The target is Exosporium protein C, or possibly one domain of it.

Target sequence: MVRILDKSAVQSLSRFNPAKSFTIRRSPQKSGIATIAIRIPVNSQPNRVDLIASVGVRGVKGIGQVRFRVFRGNTEIFNTQQGIESTGSEQNYIVTFQAEDRNVKAGTHSYTVTAENRTANTRVDVVGPISFSGLAVKTRN

Starting nanobody, numbered sequentially along the chain: EVQLVESGGGLVQAGESLRLSCAASGSRYGIFEMGWYRQPPGKQREGVAAINIFGNINYAESVKGRFAISKANAKNTVYLQMNSLRPEDTAVYYCKVEELGRDYWGQGTQVTVSS

The predicted pose of the binder on its target:
């Protein structure tokens, strides 16, 4: 049986909204997507932080290879990559991923989702929704 | 809707120091990056220094070792300590803040370094 230690969530864009869009920066520059804070109490080992993100993106030009990363503080704990088409009906995506962080030290930790476009001469916009949540649990030995 | 308040510019002699500050208010989603740009007379605006949410810092090559960027996280305030100033550092200095893919700019403050 697991015990909930903390939960944090943000929904910076609650829906598909091209009018509030922004362009994902070209690597090695990163676009900040969402940040949450998770508190781990003392004497909470072993533990796990389960993270879920959903990011609505739109391909605007070419085929953009977008790298999504999750950080705890300065430490990257997860990444993935998604090719984003810009052709007509194939241009809108919901990119959803899950990450786990294990045996996190006591204290308050920021978790951050970033995106970067790895492909020259392409454009991918974040058009929403954006949601990011974390659930910290104490696990059984 | 992020608003920026800059301070610290002025006229100084070569070799002296100045400290710029920029306070951000109205942030709703977390500021990802804060930094300083400058526009020398008759030239394009150029990046000077930036610090992001991770504490990663970038400097323009021309200011490395002389300028130091820092931030006060609780205040959403960024500072630029400018040491060993040279006449070529003369420019209008702008604060920039990035939140949710949008850039917000300060009004600019003049820094003039006389020889």
């Amino acid at each position: 049986m697991v015990r909930i230690l903390d939960k944090s969530a943000v929904q910076s864009l609650s829906r598909f909204n091209p009018a509030k869009s922004f362009t994902i920066r070209r690597s090695p520059q990163k676009s900040g997507i969402a940040t949450i804070a998770i508190r781990i109490p003392v004497n909470s080992q072993p533990n796990r932080v389960d993270l879920i993100a959903s990011v609505g993106v739109r391909g605007v030009k070419g085929i953009g290879q977008v790298r999504f990363r999750v950080f705890r503080g300065n430490t990257e704990i997860f990444n993935t990559q998604q090719g984003i088409e810009s052709t007509g009906s194939e241009q809108n995506y919901i990119v959803t991923f899950q990450a786990e962080d294990r045996n996190v030290k006591a204290g308050t930790h920021s978790y951050t989702v970033t995106a970067e476009n790895r492909t020259a001469n392409t454009r991918v916009d974040v058009v929403g929704p954006i949601s990011f949540s974390g659930l910290a649990v104490k696990t059984r030995n | 809707e992020v608003q920026l308040v800059e301070s610290g510019g002025g006229l100084v002699q070569a070799g002296e120091s100045l400290r710029l500050s920029c306070a951000a208010s109205g942030s709703r989603y977390g500021i990802f990056e804060m930094g300083w740009y400058r526009q020398p007379p008759g030239k394009q605006r150029e990046g000077v220094a930036a610090i992001n949410i991770f504490g990663n810092i970038n400097y323009a090559e021309s200011v490395k070792g002389r300028f130091a960027i820092s931030k006060a996280n609780a205040k959403n305030t960024v500072y630029l300590q400018m040491n060993s100033l040279r006449p070529e550092d003369t420019a209008v200095y702008y604060c920039k803040v990035e939140e949710l893919g949008r850039d917000y700019w300060g009004q600019g403050t003049q820094v003039t370094v006389s020889s």

All structures here are computed, and every change in binding is a prediction drawn from a modelled interface, not a measurement.

## R102K

Problem: The binder's R102, in CDR3, only grazes target K20. How would you describe the predicted impact of R102K on binding?

Solution: Negligible, most likely. The lysine sits near K20, so the replacement keeps a positive charge beside another and offers no obvious gain. The starting design remains the baseline.

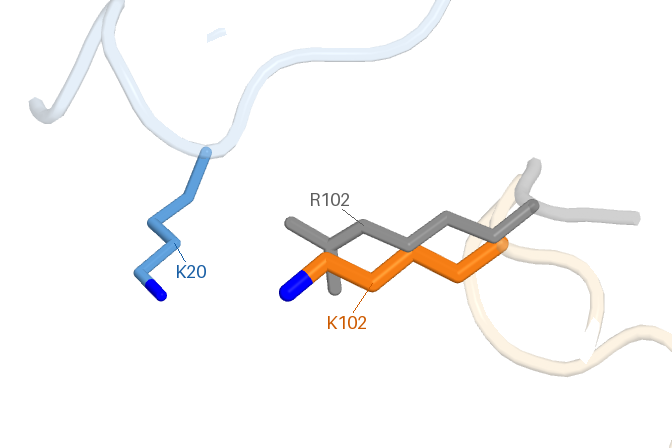
R102K beside target K20, with the old side chain in gray, the new one in orange and target residues in blue. The close-ups each come from a single predicted structure, whose polar contacts are dashed; the discussion ignores those that don't recur across predictions.

## G101V

Problem: The binder's G101, also in CDR3, lightly brushes target F22. Is the G101V mutant predicted to bind more strongly?

Solution: No, it appears to bind more weakly, and glycine stays. The mutant has no reliable modelled placement, so its contacts cannot be read. A branched side chain may crowd or stiffen the loop.

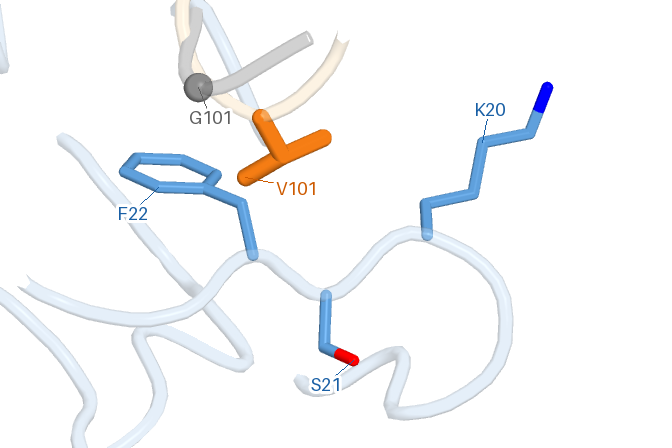
G101V laid onto the earlier design's pose, with target K20, S21 and F22.

## L100F

Problem: The binder's L100, in CDR3, rests against target S12 and F22. Is L100F predicted to bind more tightly or more loosely than the baseline?

Solution: Far more tightly, and it becomes the baseline. The binder shifts, and F100 lies on target strand residues G32, I33, A34, T35 and T112. Binder Y29 reaches target V10, while binder F54 leaves T112. Binder G101 and R102 form hydrogen bonds to the backbone of target G32 and S12, respectively. A flat ring probably suits this surface because the small glycine and alanine let it settle close.

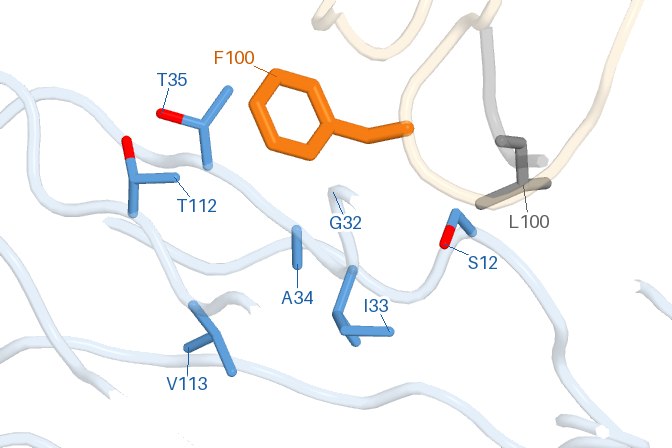
L100F with target S12, G32 to T35, T112 and V113.

## F32W+F54E

Problem: In CDR1, binder F32 contacts target K30, S31, G32 and T114. In CDR2, binder F54 contacts target F71, N74 and T114. Is F32W+F54E expected to hold on as well as the baseline?

Solution: No, it is predicted to hold on far less well, and neither replacement is kept. No dependable arrangement of the complex emerges. Tryptophan may be too bulky, or glutamate may be ill suited to the nonpolar F71, but this mutant cannot separate the two.

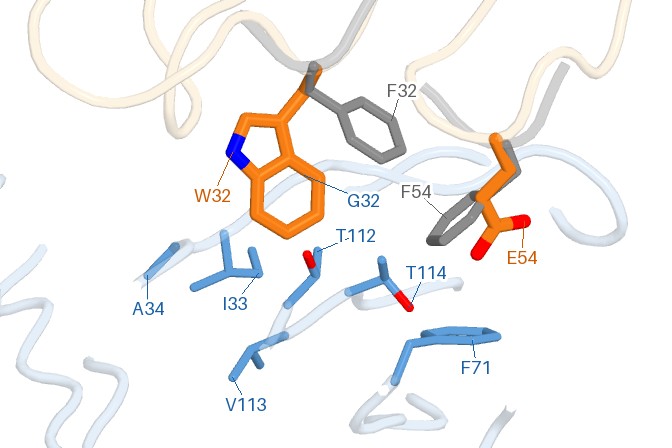
F32W+F54E laid onto the earlier design's pose, with target G32 to A34, F71 and T112 to T114.

## F100S

Problem: The binder's F100 covers target G32 to T35 and T112. Does F100S make the modelled binder stick better?

Solution: No, it makes predicted binding much worse, so F100 stays. Serine only skims target S12, F22, G32 and I33. The hydrogen bonds from binder G101 and R102 disappear, and R102 ends up near the positive target K20, although binder I53 reaches target T112. A small polar side chain probably leaves too much of the patch uncovered.

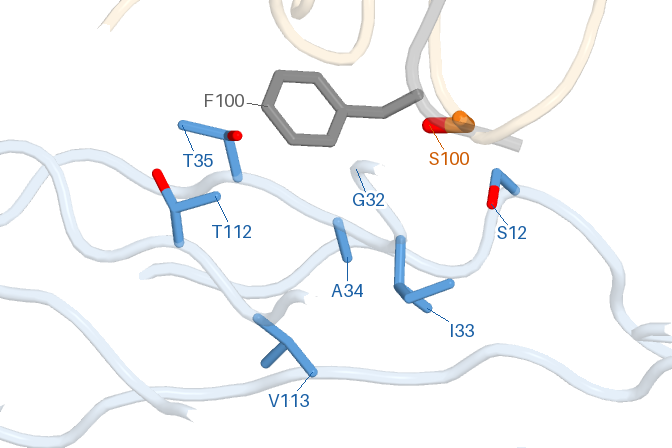
F100S with target S12, G32 to T35, T112 and V113.

## R102D

Problem: The binder's R102 now donates a hydrogen bond to the backbone of target S12. Is R102D likely to strengthen predicted binding?

Solution: No, it probably weakens it, and arginine stays. D102 forms a salt bridge with target K20, and binder I53 reaches target T112, but the bond to S12 and binder G101's bond to target G32 are lost. The new charge pair may be too exposed to water to compensate.

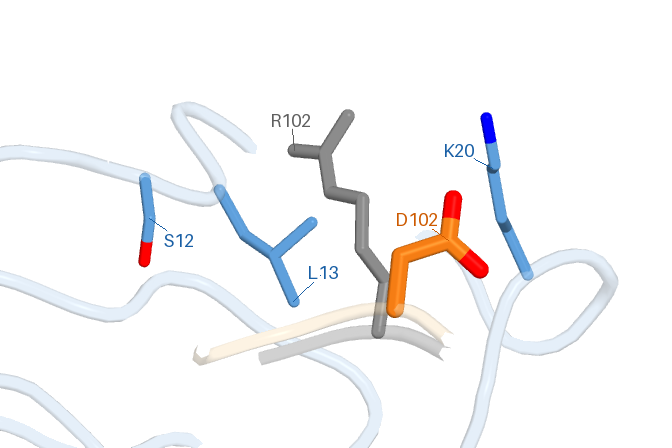
R102D with target S12, L13 and K20.

## F100I

Problem: The ring of binder F100 spans target G32 to T35 and T112. What is the predicted impact of F100I?

Solution: Strongly negative, most likely, so the baseline stands. The binder moves, isoleucine contacts only target I33 and A34, and binder G101 and R102 lose their hydrogen bonds. With leucine also inferior here, being hydrophobic seems insufficient without the breadth of a ring.

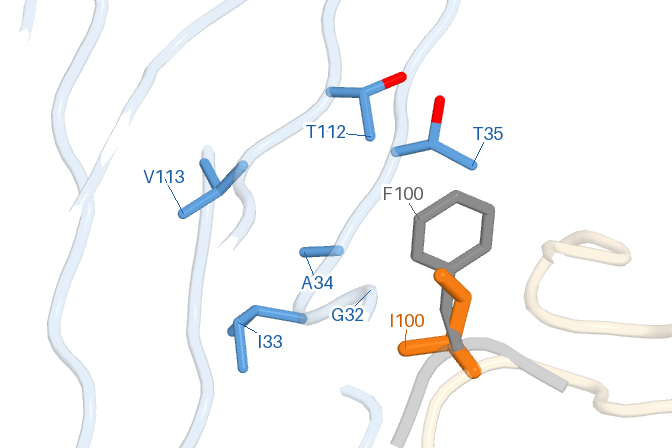
F100I with target G32 to T35, T112 and V113.

## Y29Q

Problem: The binder's Y29, in CDR1, leans on target V10 and S12. Is the Y29Q mutant predicted to bind more strongly?

Solution: No, it appears comparable, and tyrosine stays. Glutamine makes only faint contact with target S12 and T35, and the hydrogen bonds from binder G101 and R102 vanish. This suggests that neither those bonds nor the tyrosine ring is essential.

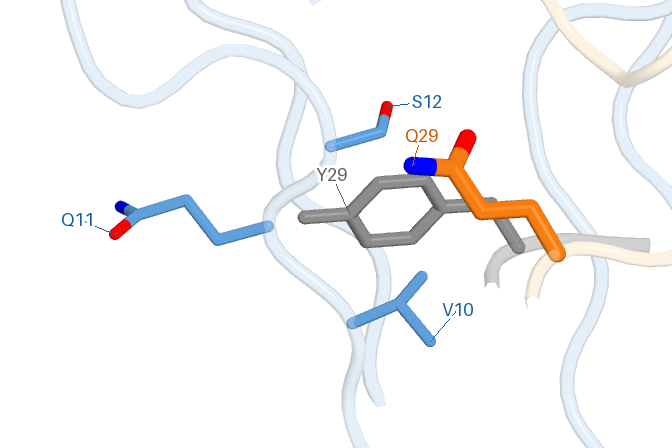
Y29Q with target V10, Q11 and S12.

## F54I+N56D

Problem: In CDR2, binder F54 lies against target F71, N74 and T114, while binder N56 just reaches target K30. Is F54I+N56D predicted to bind more tightly or more loosely?

Solution: More tightly, and both replacements enter the baseline. I54 nestles against target K30, F71 and T112, and D56 forms a salt bridge with K30. Binder F32 and I53 also reach T112, while binder G101 and R102 lose their hydrogen bonds. Nonpolar packing and charge pairing could both help, but neither replacement can be credited alone.

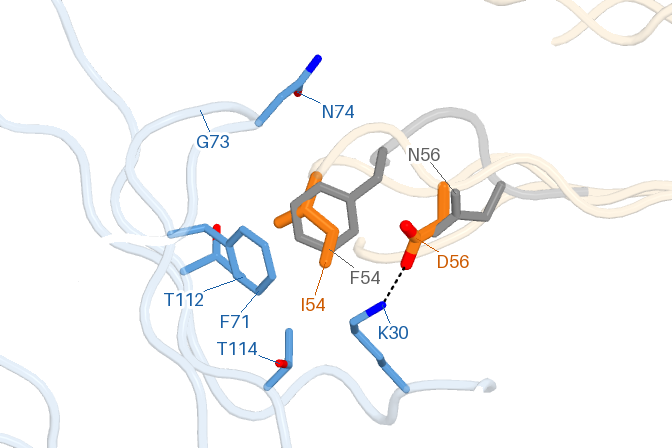
F54I+N56D with target K30, F71, G73, N74, T112 and T114.

## G101D

Problem: The binder's G101 makes light contact with target F22 and G32. Is G101D expected to hold on as well as the baseline?

Solution: No, it is predicted to hold on less well, so glycine stays. Aspartate merely grazes target S12 and finds no charged partner. As with valine, the loop may have trouble accommodating a side chain.

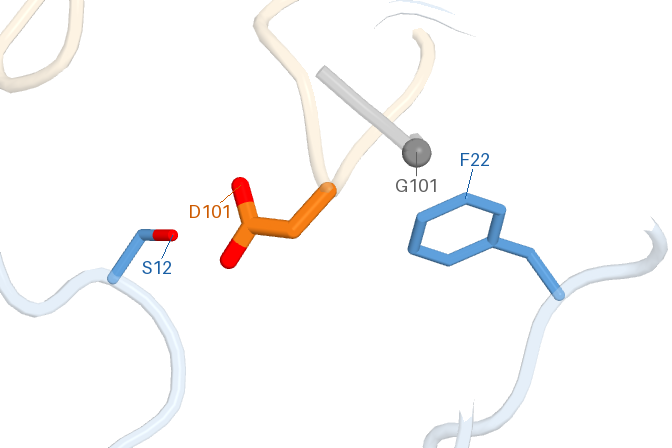
G101D with target S12 and F22.

## Y29F

Problem: The binder's Y29 still rests on target V10 and S12. Does Y29F make the modelled binder stick better?

Solution: No, predicted binding stays roughly where it was, and the baseline is unchanged. Phenylalanine keeps the same contacts, so the hydroxyl seems dispensable. Together with the glutamine mutant, this points to a tolerant position.

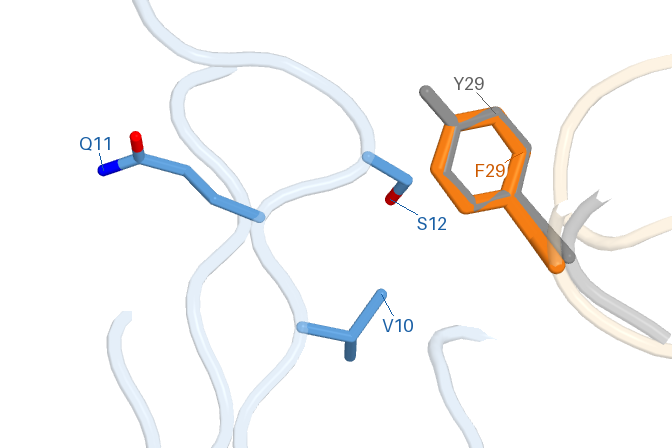
Y29F with target V10, Q11 and S12.

## G101A

Problem: Binder G101 sits at the fringe of target F22 and G32. Is G101A likely to strengthen predicted binding?

Solution: No, it probably weakens it, and the replacement is dropped. Alanine gains firmer contact with F22, so packing does not explain the loss. The loop may need a backbone shape that glycine adopts most easily.

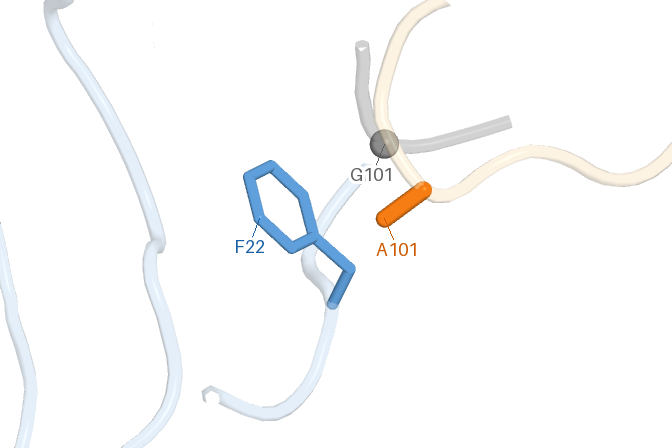
G101A with target F22.

## E98D

Problem: The binder's E98, in CDR3, forms a salt bridge with target R25. How would you describe the predicted impact of E98D?

Solution: Positive, most likely, and D98 joins the baseline. It makes the same salt bridge, so the contacts do not account for the gain. The shorter side chain may hold its charge in place with less loss of freedom.

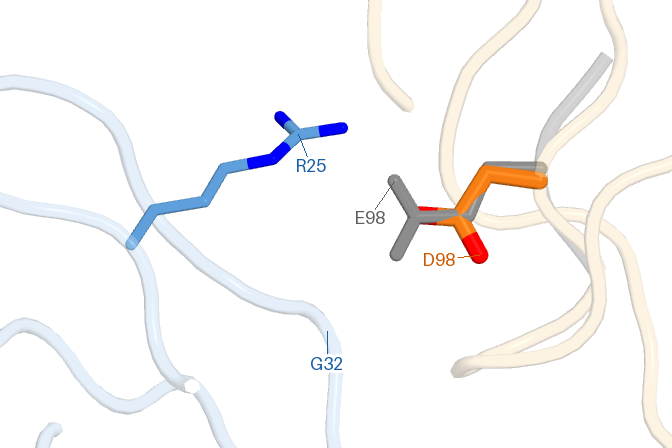
E98D with target R25 and G32.

## D56Y

Problem: The binder's D56 pairs with target K30. Is the D56Y mutant predicted to bind more strongly?

Solution: No, it appears to bind far more weakly, so aspartate stays. Tyrosine finds no lasting partner. Binder F100 picks up target S12, L13 and F22, but binder Y29 leaves target V10, binder F32 leaves target T112, and binder E33 loses a salt bridge with target R25. Lost charge pairing, added bulk or both may unsettle the interface.

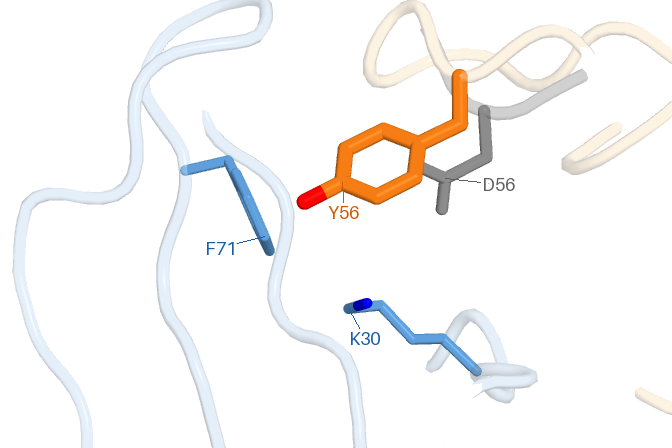
D56Y with target K30 and F71.

## F100P

Problem: Binder F100 continues to cover target G32 to T35 and T112. Is F100P predicted to bind more tightly or more loosely?

Solution: More loosely, and phenylalanine is retained. Proline reaches only target G32 and I33. Like the other nonaromatic residues tried here, it probably covers too little of the strand surface.

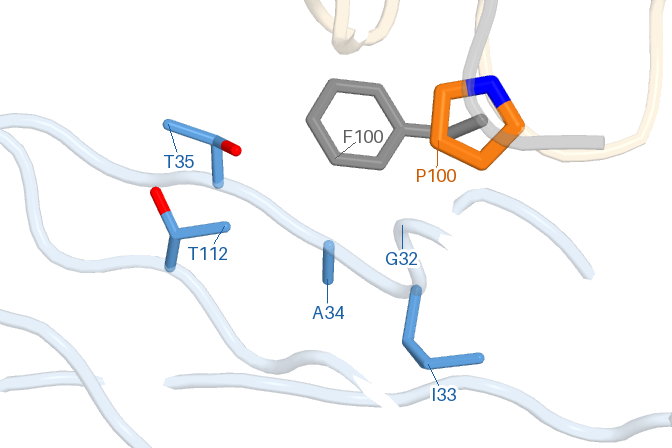
F100P with target G32 to T35 and T112.

## G101H

Problem: Binder G101 only brushes target F22 and G32. Is G101H expected to hold on as well as the baseline?

Solution: No, it is predicted to hold on far less well, and glycine stays. Histidine contacts target F22 and S31 and forms a hydrogen bond with the backbone of G32. However, binder F32 slides from target K30 and S31 onto I33, A34 and T35, and binder Y29 leaves target V10. Accommodating this side chain seems to cost more than its contacts return.

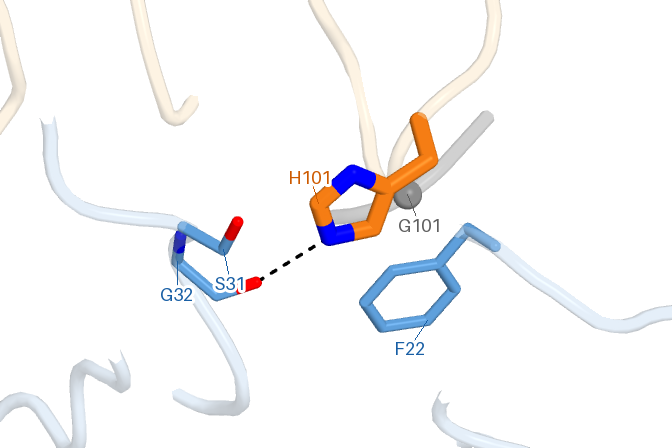
G101H with target F22, S31 and G32.

## What the target wants

The best design carries F54I+N56D+E98D+L100F. It is predicted to bind far better than the starting nanobody, with a confidently modelled interface.

Final sequence: EVQLVESGGGLVQAGESLRLSCAASGSRYGIFEMGWYRQPPGKQREGVAAINIIGDINYAESVKGRFAISKANAKNTVYLQMNSLRPEDTAVYYCKVDEFGRDYWGQGTQVTVSS

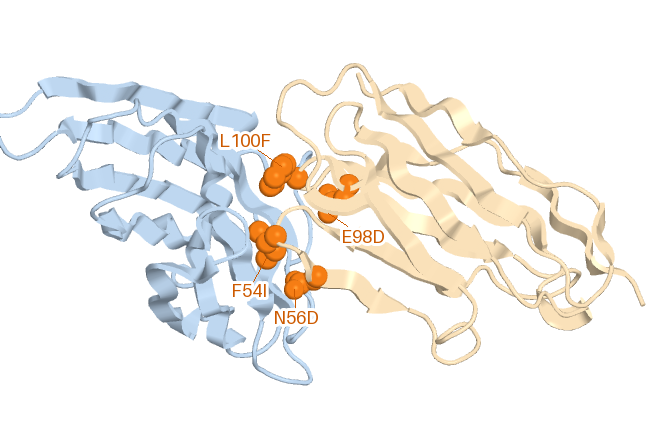
The final complex, with the target in pale blue, the binder in pale orange and side chains that differ from the start as orange spheres.

The predictions favor a broad aromatic ring at binder position 100, lying across target G32 to T35 and T112. Leucine, isoleucine, proline and serine all fall short of phenylalanine. Next to it they favor glycine at 101, where every replacement does worse, even those that add contacts.

Binder F32, I53 and I54 extend the nonpolar contact around target T112, reaching K30, T35, F71 and T114 between them. I54 is supported only in combination with D56, and the other two are never varied alone. Acidic side chains are favored opposite the target's positive loop residues: binder D56 for K30, and binder D98, preferred over glutamate and accompanied by E33, for R25.

Binder position 29 tolerates glutamine or phenylalanine, and 102 tolerates lysine in the starting design. The predictions argue against tyrosine at 56, the F32W+F54E pair, and aspartate at 102, despite its salt bridge with target K20.